# Side-chain replacements in a minibinder against ThsB

How can a small helical protein cover a surface where oily and charged groups lie side by side? Burying aromatic rings and aliphatic side chains is usually favorable, but taking water away from a charge is costly unless a partner replaces it. The site considered here, on a bacterial Thoeris protein ThsB TIR-like domain-containing protein, mixes both kinds of chemistry across its helices and loops.

All structures and binding outcomes here come from computational prediction, and none was measured in an experiment.

Target sequence: MKKKIFVSFDFDNDKKLKDFIIGQSRLPDSPFEVIDNSLKEAAPERDWEVKANTAIKRSDIVIVMVGPQTYRAGGVLKEIKMARDADKKVVQVIGYKDGNYTAVPGAGQLYRWNWENLKKLLS

Starting binder, 92 residues: MSSKERYKELIAELLRLKEEDEEKFAEKVRKVLRKIARKLERRAKRTGSKKLAELAEMIKHYVDDDEPDMLLGFIAYVVEKAGKDKGLDLIQ

Folding the sequences together gives this model.
């Protein structure tokens, strides 16, 4: 079975990163699938947090897609806490080639975003 | 042959090239994306579609600077996002 990942990202600034990794998950040789928590609305409610927590509990790993402001995105910080509370592995994947990012404290090891690393991490 | 079947054959060909000849794989994946971008631009001009214009601009932004394996995932993304536009065949 493919590994199930939960993707955490800065909804306001980095939506394209989630869209890219979903595209990768759909390739025939992909070792992973993305848990459908897609299209997080900009209006966080209690239902949203419950859905995120449920998706994280069902995931094998949480991947934070990291950009320059991810470290202070409230939704991301809540999802990291949910992952820690559920004893889920959390890692970070650098979202932009120019190094325009800030690692998120407490979000695990940081990886360059390439197919080789994704296969090593998720196979 | 349906466009969905042509897409699957294209992805299979690219994956075969990736195993056999990384240089040809890199060249082919970029060629496919550039062709898709041109089709999107022409359709966007005719229809005024902002969605298709934005997709074309995204392709042009990444196609030369991203690594080929990442671009393969981007083909999948763009075909899905644009594939609901009737009469638009991105894979020919």
């Amino acid at each position: 079975m493919k590994k199930k990942i939960f993707v955490s990202f800065d909804f306001d600034n980095d939506k394209k990163l989630k869209d890219f990794i979903i595209g990768q998950s759909r390739l025939p040789d992909s070792p992973f699938e993305v848990i459908d928590n897609s299209l997080k609305e900009a209006a966080p409610e209690r239902d949203w947090e419950v859905k995120a927590n449920t998706a994280i509990k069902r995931s094998d790993i949480v991947i934070v897609m990291v950009g320059p402001q991810t470290y202070r995105a409230g939704g991301v910080l809540k999802e990291i806490k949910m992952a820690r509370d559920a004893d889920k592995k959390v890692v970070q994947v650098i979202g932009y080639k120019d190094g325009n990012y800030t690692a998120v404290p407490g979000a695990g090891q940081l990886y360059r975003w390439n197919w080789e690393n994704l296969k090593k991490l998720l196979s | 042959m349906s466009s969905k079947e042509r897409y699957k054959e294209l992805i299979a060909e690219l994956l075969r090239l990736k195993e056999e000849d990384e240089e040809k794989f890199a060249e082919k994946v970029r060629k496919v994306l550039r062709k898709i971008a041109r089709k999107l631009e022409r359709r966007a001009k005719r229809t005024g579609s902002k969605k298709l214009a934005e997709l074309a601009e995204m392709i042009k932004h990444y196609v030369d600077d991203d690594e080929p394996d990442m671009l393969l995932g981007f083909i999948a993304y763009v075909v899905e996002k644009a594939g609901k536009d009737k009469g638009l065949d991105l894979i020919q």

Each design is made from the best one so far, called the parent, and compared with it. Every replacement is in the binder.

## Design 1

What happens on changing aspartate 66 to alanine and phenylalanine 74 to isoleucine? The pair gives a predicted gain, and this design becomes the parent.

The binder's loop residue Asp66 only grazes target Lys97, and alanine has no lasting contact. In helix 4, Ile74 rests against target Phe20 as the phenylalanine did. Elsewhere, binder Met58 joins in on Phe20 and binder Lys18 pairs with target Glu116, while binder Leu15 leaves target Pro28. Packing around Phe20 may improve, but the credit cannot be assigned to either replacement alone.

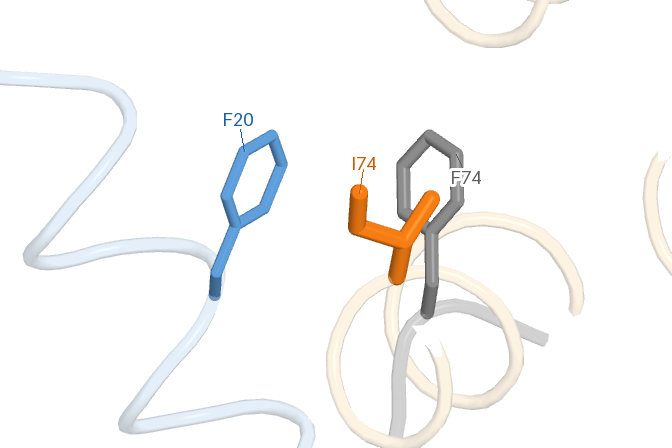
Phenylalanine 74 to isoleucine beside target Phe20, with the old side chain in gray, the new one in orange and the target in blue. Here and below, any dashes link polar atoms that lie close in one sampled model; only those that persist from model to model count as bonds in the text.

## Design 2

How does changing isoleucine 74 to methionine affect the binder? It is expected to reduce affinity, so the parent stays.

Ile74 lies against target Phe20, whereas the methionine design cannot be placed on the target with confidence. A compact, branched side chain may suit this spot better than a long, flexible one, though there are no reliable new contacts to test that idea.

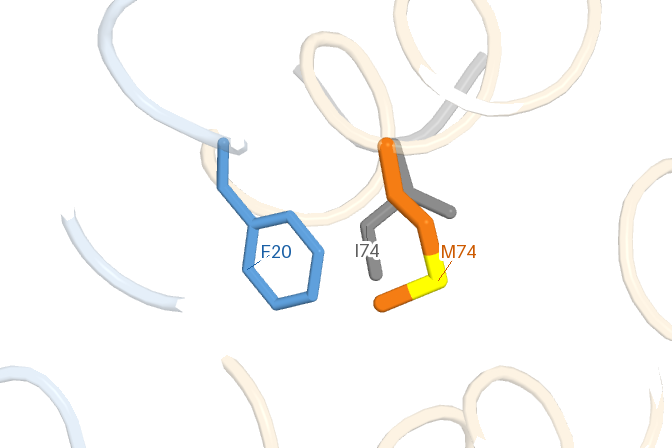
Isoleucine 74 to methionine, shown with target Phe20.

## Design 3

What follows from changing methionine 70 to tyrosine? The result is a large predicted loss, and Met70 is kept.

From helix 4, the parent's methionine nestles against target Phe20 and Trp113. No trustworthy arrangement of the complex emerges with tyrosine. Plausibly, a rigid ring with a polar tip cannot follow a contour that methionine bends to fit.

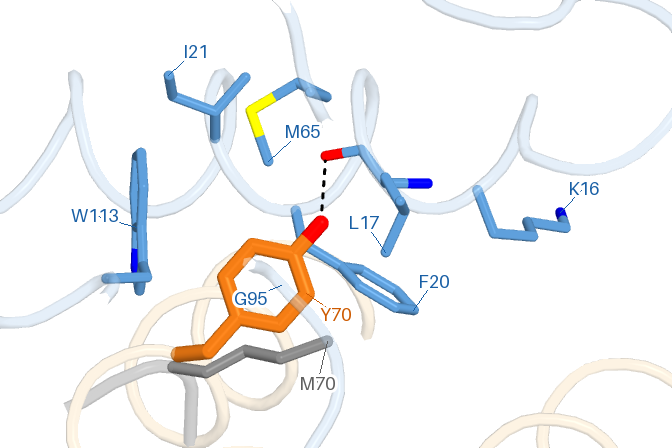
Methionine 70 to tyrosine, with target residues including Leu17, Phe20, Gly95 and Trp113.

## Design 4

Does changing lysine 18 to arginine make a difference? This design is far superior by the score and becomes the parent.

In helix 1, Lys18 forms a salt bridge with target Glu116. Arginine pairs instead with target Asp29 and also lies against target Trp115. The charge is unchanged, so the benefit probably comes from the flat guanidinium group, which suits both a carboxylate and an aromatic ring. Binder Leu15 also gains contact with target Asp29, and binder Asp69 is no longer near the like charge of target Glu116.

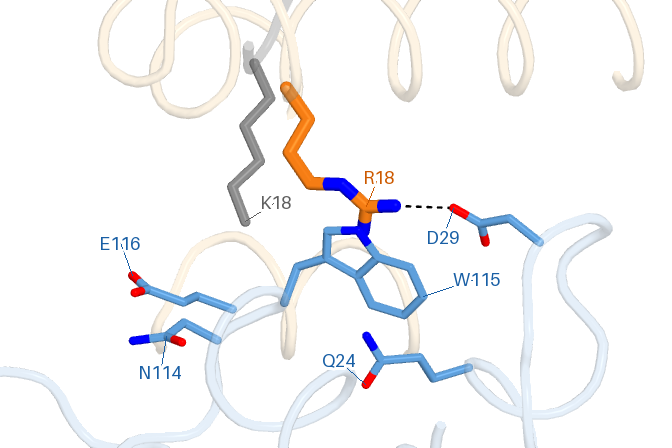
Lysine 18 to arginine, with target Gln24, Asp29, Asn114, Trp115 and Glu116.

## Design 5

What comes of combining glutamate 19 to isoleucine with methionine 70 to tryptophan? Together they are expected to reduce affinity sharply, and neither is carried forward.

Glu19 in helix 1 just brushes target Trp115, and isoleucine finds no stable partner. Trp70 keeps the methionine's target neighbors in this parent, Leu17, Phe20, Gly95 and Trp113, and adds Tyr96. Binder Tyr77 loses a hydrogen bond to target Lys16. The bulky indole may disturb the fit despite its wider reach, although its effect is not isolated here.

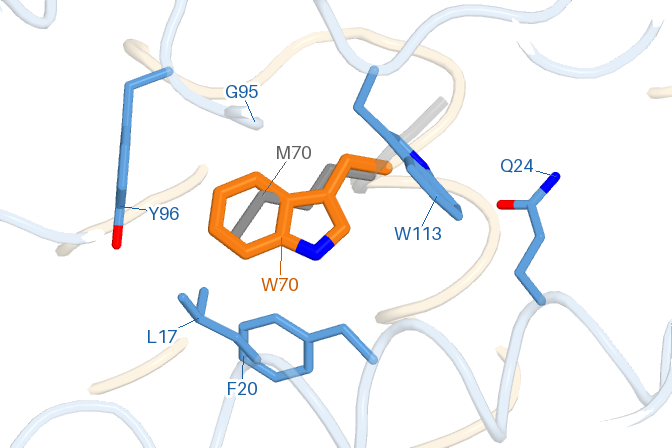
Methionine 70 to tryptophan, with target Leu17, Phe20, Gln24, Gly95, Tyr96 and Trp113.

## Design 6

How does the binder respond to changing leucine 72 to phenylalanine? It is far inferior by the score, so leucine remains.

Both side chains reach from helix 4 to target Leu27, but with phenylalanine present, binder Ile11 loses its own contact with that residue. The larger ring may crowd a patch that two aliphatic side chains share comfortably.

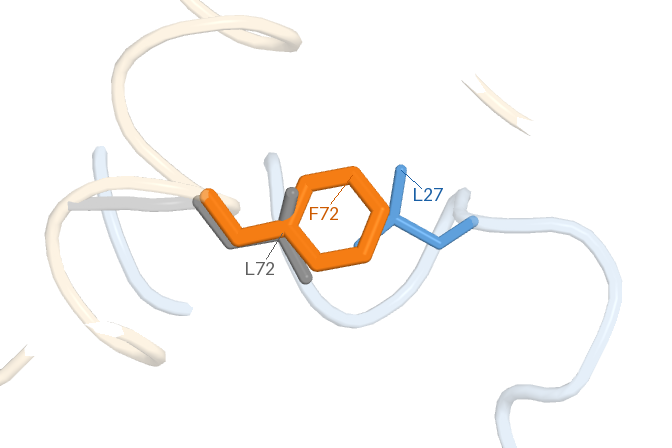
Leucine 72 to phenylalanine beside target Leu27.

## Design 7

What is the effect of changing tyrosine 7 to tryptophan? Predicted binding is about the same, and the parent is retained.

Tyr7 in helix 1 only skims target Leu27, and tryptophan makes no persistent contact. The position seems too peripheral for this exchange of rings to matter.

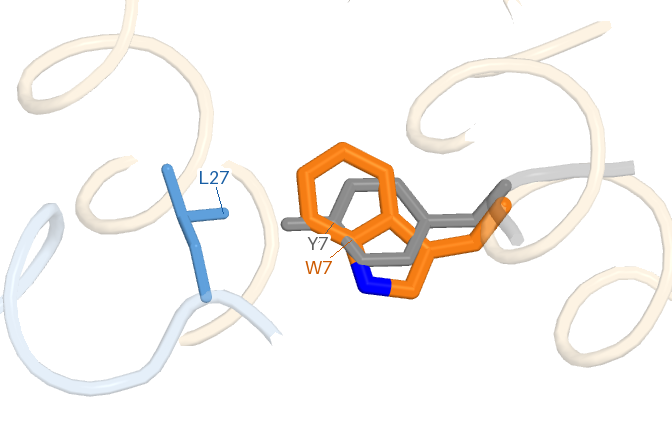
Tyrosine 7 to tryptophan, shown with target Leu27.

## Design 8

How do leucine 15 to phenylalanine and glutamate 67 to leucine fare together? They produce a predicted loss, leaving the parent in place.

In helix 1, Phe15 covers target Pro28 and Asp29 as leucine did. In the binder's loop, Leu67 keeps the backbone hydrogen bond to target Gly95 and touches more of the surrounding surface, but gives up the glutamate's salt bridge with target Arg112. Binder Ile11 also loses target Leu27 and Pro28. Either the missing charge pair or altered packing along helix 1 could be responsible.

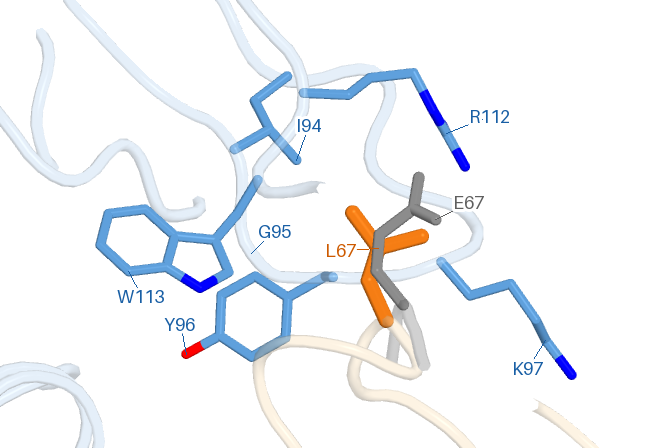
Glutamate 67 to leucine, with target Ile94, Gly95, Tyr96, Lys97, Arg112 and Trp113.

## Design 9

What if arginine 18 to leucine is paired with isoleucine 74 to glutamate? A large loss is predicted, and both replacements are dropped.

Leu18 still touches target Trp115 but cannot form a salt bridge with target Asp29. Glu74 remains against target Phe20, putting an acidic side chain where a hydrocarbon sat. Losing a charge pair and partly burying a carboxylate are both plausible costs, and this design does not separate them.

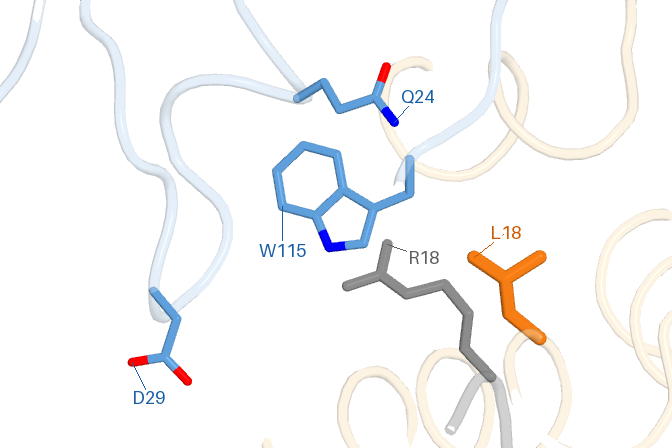
Arginine 18 to leucine, with target Gln24, Asp29 and Trp115.

## Design 10

Where do arginine 18 to serine and glutamate 67 to isoleucine leave the design? By the score it is far inferior to the parent, which stays.

The short Ser18 holds neither Asp29 nor Trp115 of the target. Ile67 preserves the backbone bond to target Gly95 but has no charge to offer target Arg112. A new salt bridge between binder Glu19 and target Lys119 apparently cannot make up for these losses.

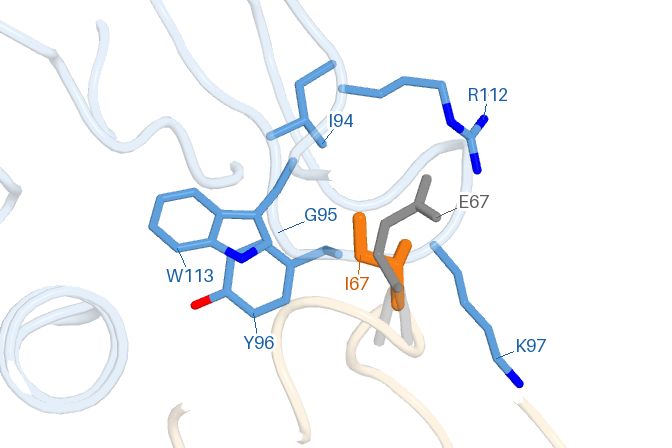
Glutamate 67 to isoleucine, with target residues including Gly95, Tyr96, Arg112 and Trp113.

## Design 11

What does changing glutamate 80 to aspartate do? Expected affinity is essentially unchanged, and Glu80 is kept.

Glu80 in helix 4 forms a salt bridge with target Arg26, which the shorter aspartate scarcely reaches. That bridge seems to contribute little, perhaps because water competes well for both charges.

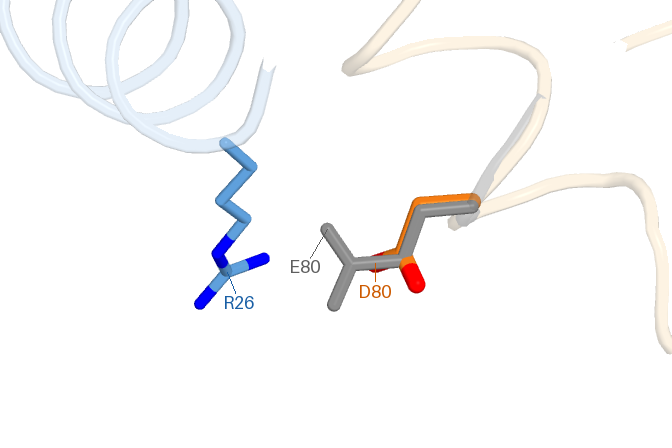
Glutamate 80 to aspartate beside target Arg26.

## Design 12

What results from changing alanine 66 to glutamine? The replacement is expected to enhance affinity, and this design becomes the parent.

Ala66 makes only glancing contact with target Gly95 and Lys97. Glutamine extends from the binder's loop to lie against target Tyr96 and hydrogen bond to the backbone of target Lys97. Binder Asp65 and Glu67 lose their backbone bonds to that target loop, so there is a trade. The reach and neutral amide of glutamine probably make the trade favorable, and it may help that binder Arg30 is no longer near the positive Lys97.

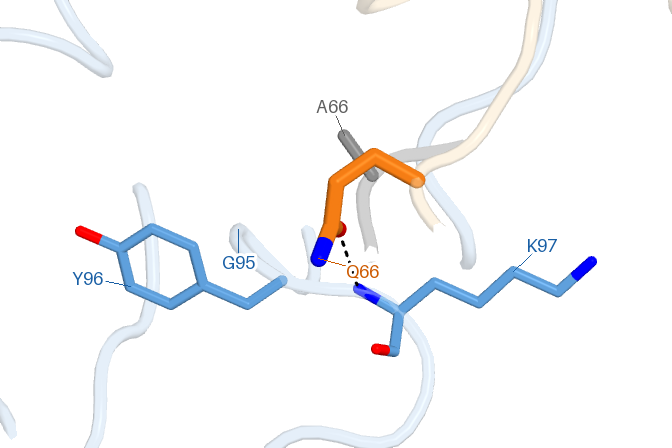
Alanine 66 to glutamine, with target Gly95, Tyr96 and Lys97.

## Design 13

How does changing aspartate 69 to glutamate turn out? The design is about level with the parent by the score, so aspartate stays.

Asp69 in helix 4 touches target Asn114 and Trp115 and hydrogen bonds to the backbone of the latter. Glutamate bonds to target Gln24 instead and extends its contacts to target Trp113 and Leu118. The two arrangements appear to be of similar value, even though one touches more residues.

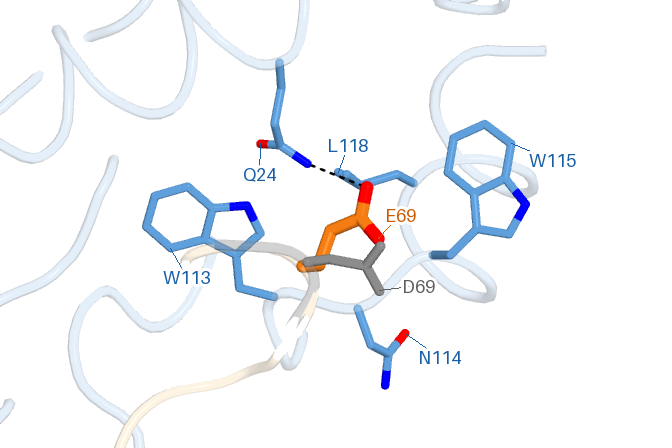
Aspartate 69 to glutamate, with target Gln24, Trp113, Asn114, Trp115 and Leu118.

## Design 14

What does glutamate 67 to leucine do on its own? It brings a predicted loss and is not adopted.

In this parent, Glu67 lies against target Lys97 and Trp113 and pairs with target Arg112. Leucine touches all of these and restores the backbone bond to target Gly95, but the salt bridge disappears, as does the hydrogen bond from binder Gln66 to Lys97. In line with designs 8 and 10, hydrophobic contact seems a poor substitute for the charge here.

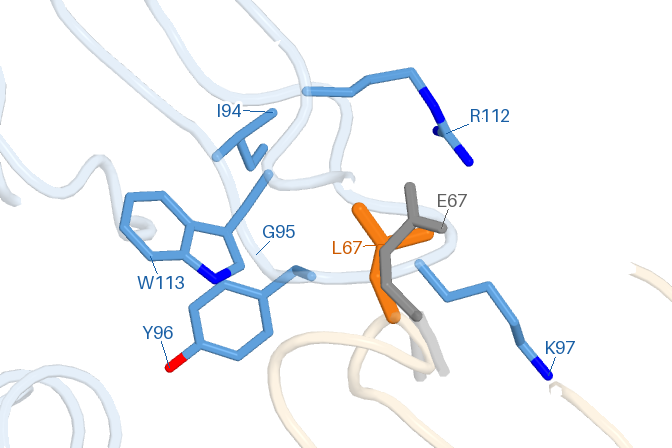
Glutamate 67 to leucine, with target residues including Gly95, Lys97, Arg112 and Trp113.

## Design 15

What is the outcome of changing methionine 70 to isoleucine? It is expected to reduce affinity greatly, and the parent stands.

Isoleucine touches target Phe20 and Trp113 just as methionine does, so its partners alone do not explain the result. Nearby, binder Glu67 loses target Trp113, binder Tyr77 loses target Phe20, and binder Gln66 switches its hydrogen bond from target Lys97 to Gly95. Branching close to the backbone may force these neighbors to adjust.

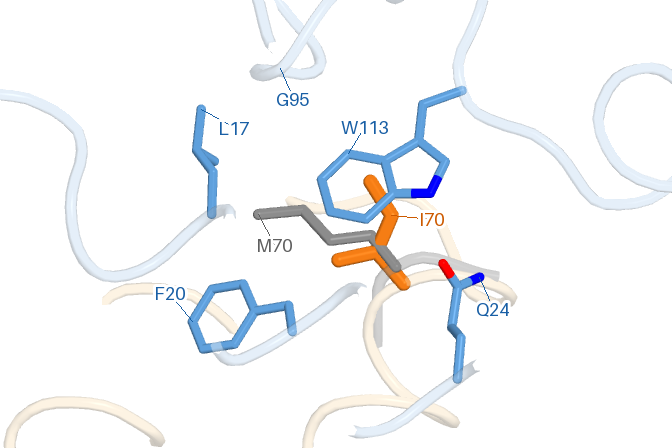
Methionine 70 to isoleucine, with target Leu17, Phe20, Gln24, Gly95 and Trp113.

## Design 16

What happens when methionine 70 to isoleucine accompanies tyrosine 77 to lysine? The predicted loss is large, and neither replacement is kept.

Ile70 again touches target Phe20 and Trp113. In helix 4, Tyr77 covers target Asp19 and Phe20, whereas lysine keeps only Asp19 and brings a positive charge near target Arg26. That repulsion could hurt, but Ile70 alone already gives a large predicted loss, so the lysine's share is uncertain.

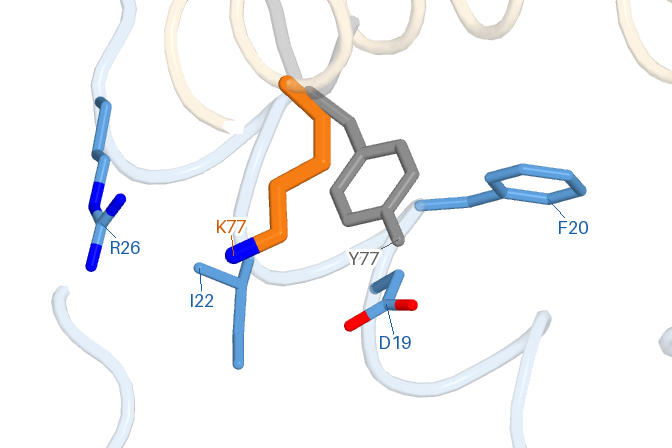
Tyrosine 77 to lysine, with target Asp19, Phe20, Ile22 and Arg26.

## The best design and what this target wants

Design 12 is the best overall, far superior to the start by the score and with a confidently predicted interface. It differs from the start by lysine 18 to arginine, aspartate 66 to glutamine and phenylalanine 74 to isoleucine.

Its sequence: MSSKERYKELIAELLRLREEDEEKFAEKVRKVLRKIARKLERRAKRTGSKKLAELAEMIKHYVDDQEPDMLLGIIAYVVEKAGKDKGLDLIQ

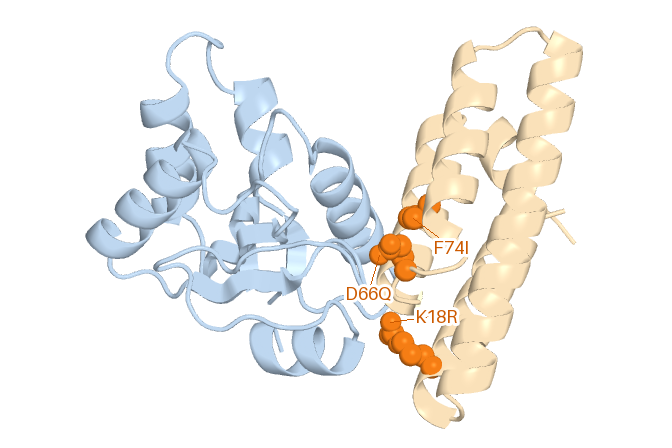
The whole final complex, with the target in pale blue, the binder in pale orange and side chains that differ from the start as orange spheres.

The predictions favor closely fitted hydrophobic side chains on binder helix 4: flexible, unbranched Met70 against target Phe20 and Trp113, Leu72 against target Leu27, and Ile74 against target Phe20. Around these, they favor specific polar partners. Binder Arg18 engages target Asp29 and Trp115, binder Gln66 reaches target Tyr96 and the Lys97 backbone, and binder Glu67 pairs with target Arg112. Binder positions 7, 69 and 80 tolerate the conservative replacements tried.

In the binder, the predictions disfavor rings or early branching at position 70, phenylalanine at 72, methionine at 74 and a hydrophobic residue in place of Glu67. Paired replacements also suggest, less firmly, avoiding an uncharged residue at 18 or an acid at 74. On this surface, predicted affinity appears to depend more on matching shape and charge than on touching more of the target.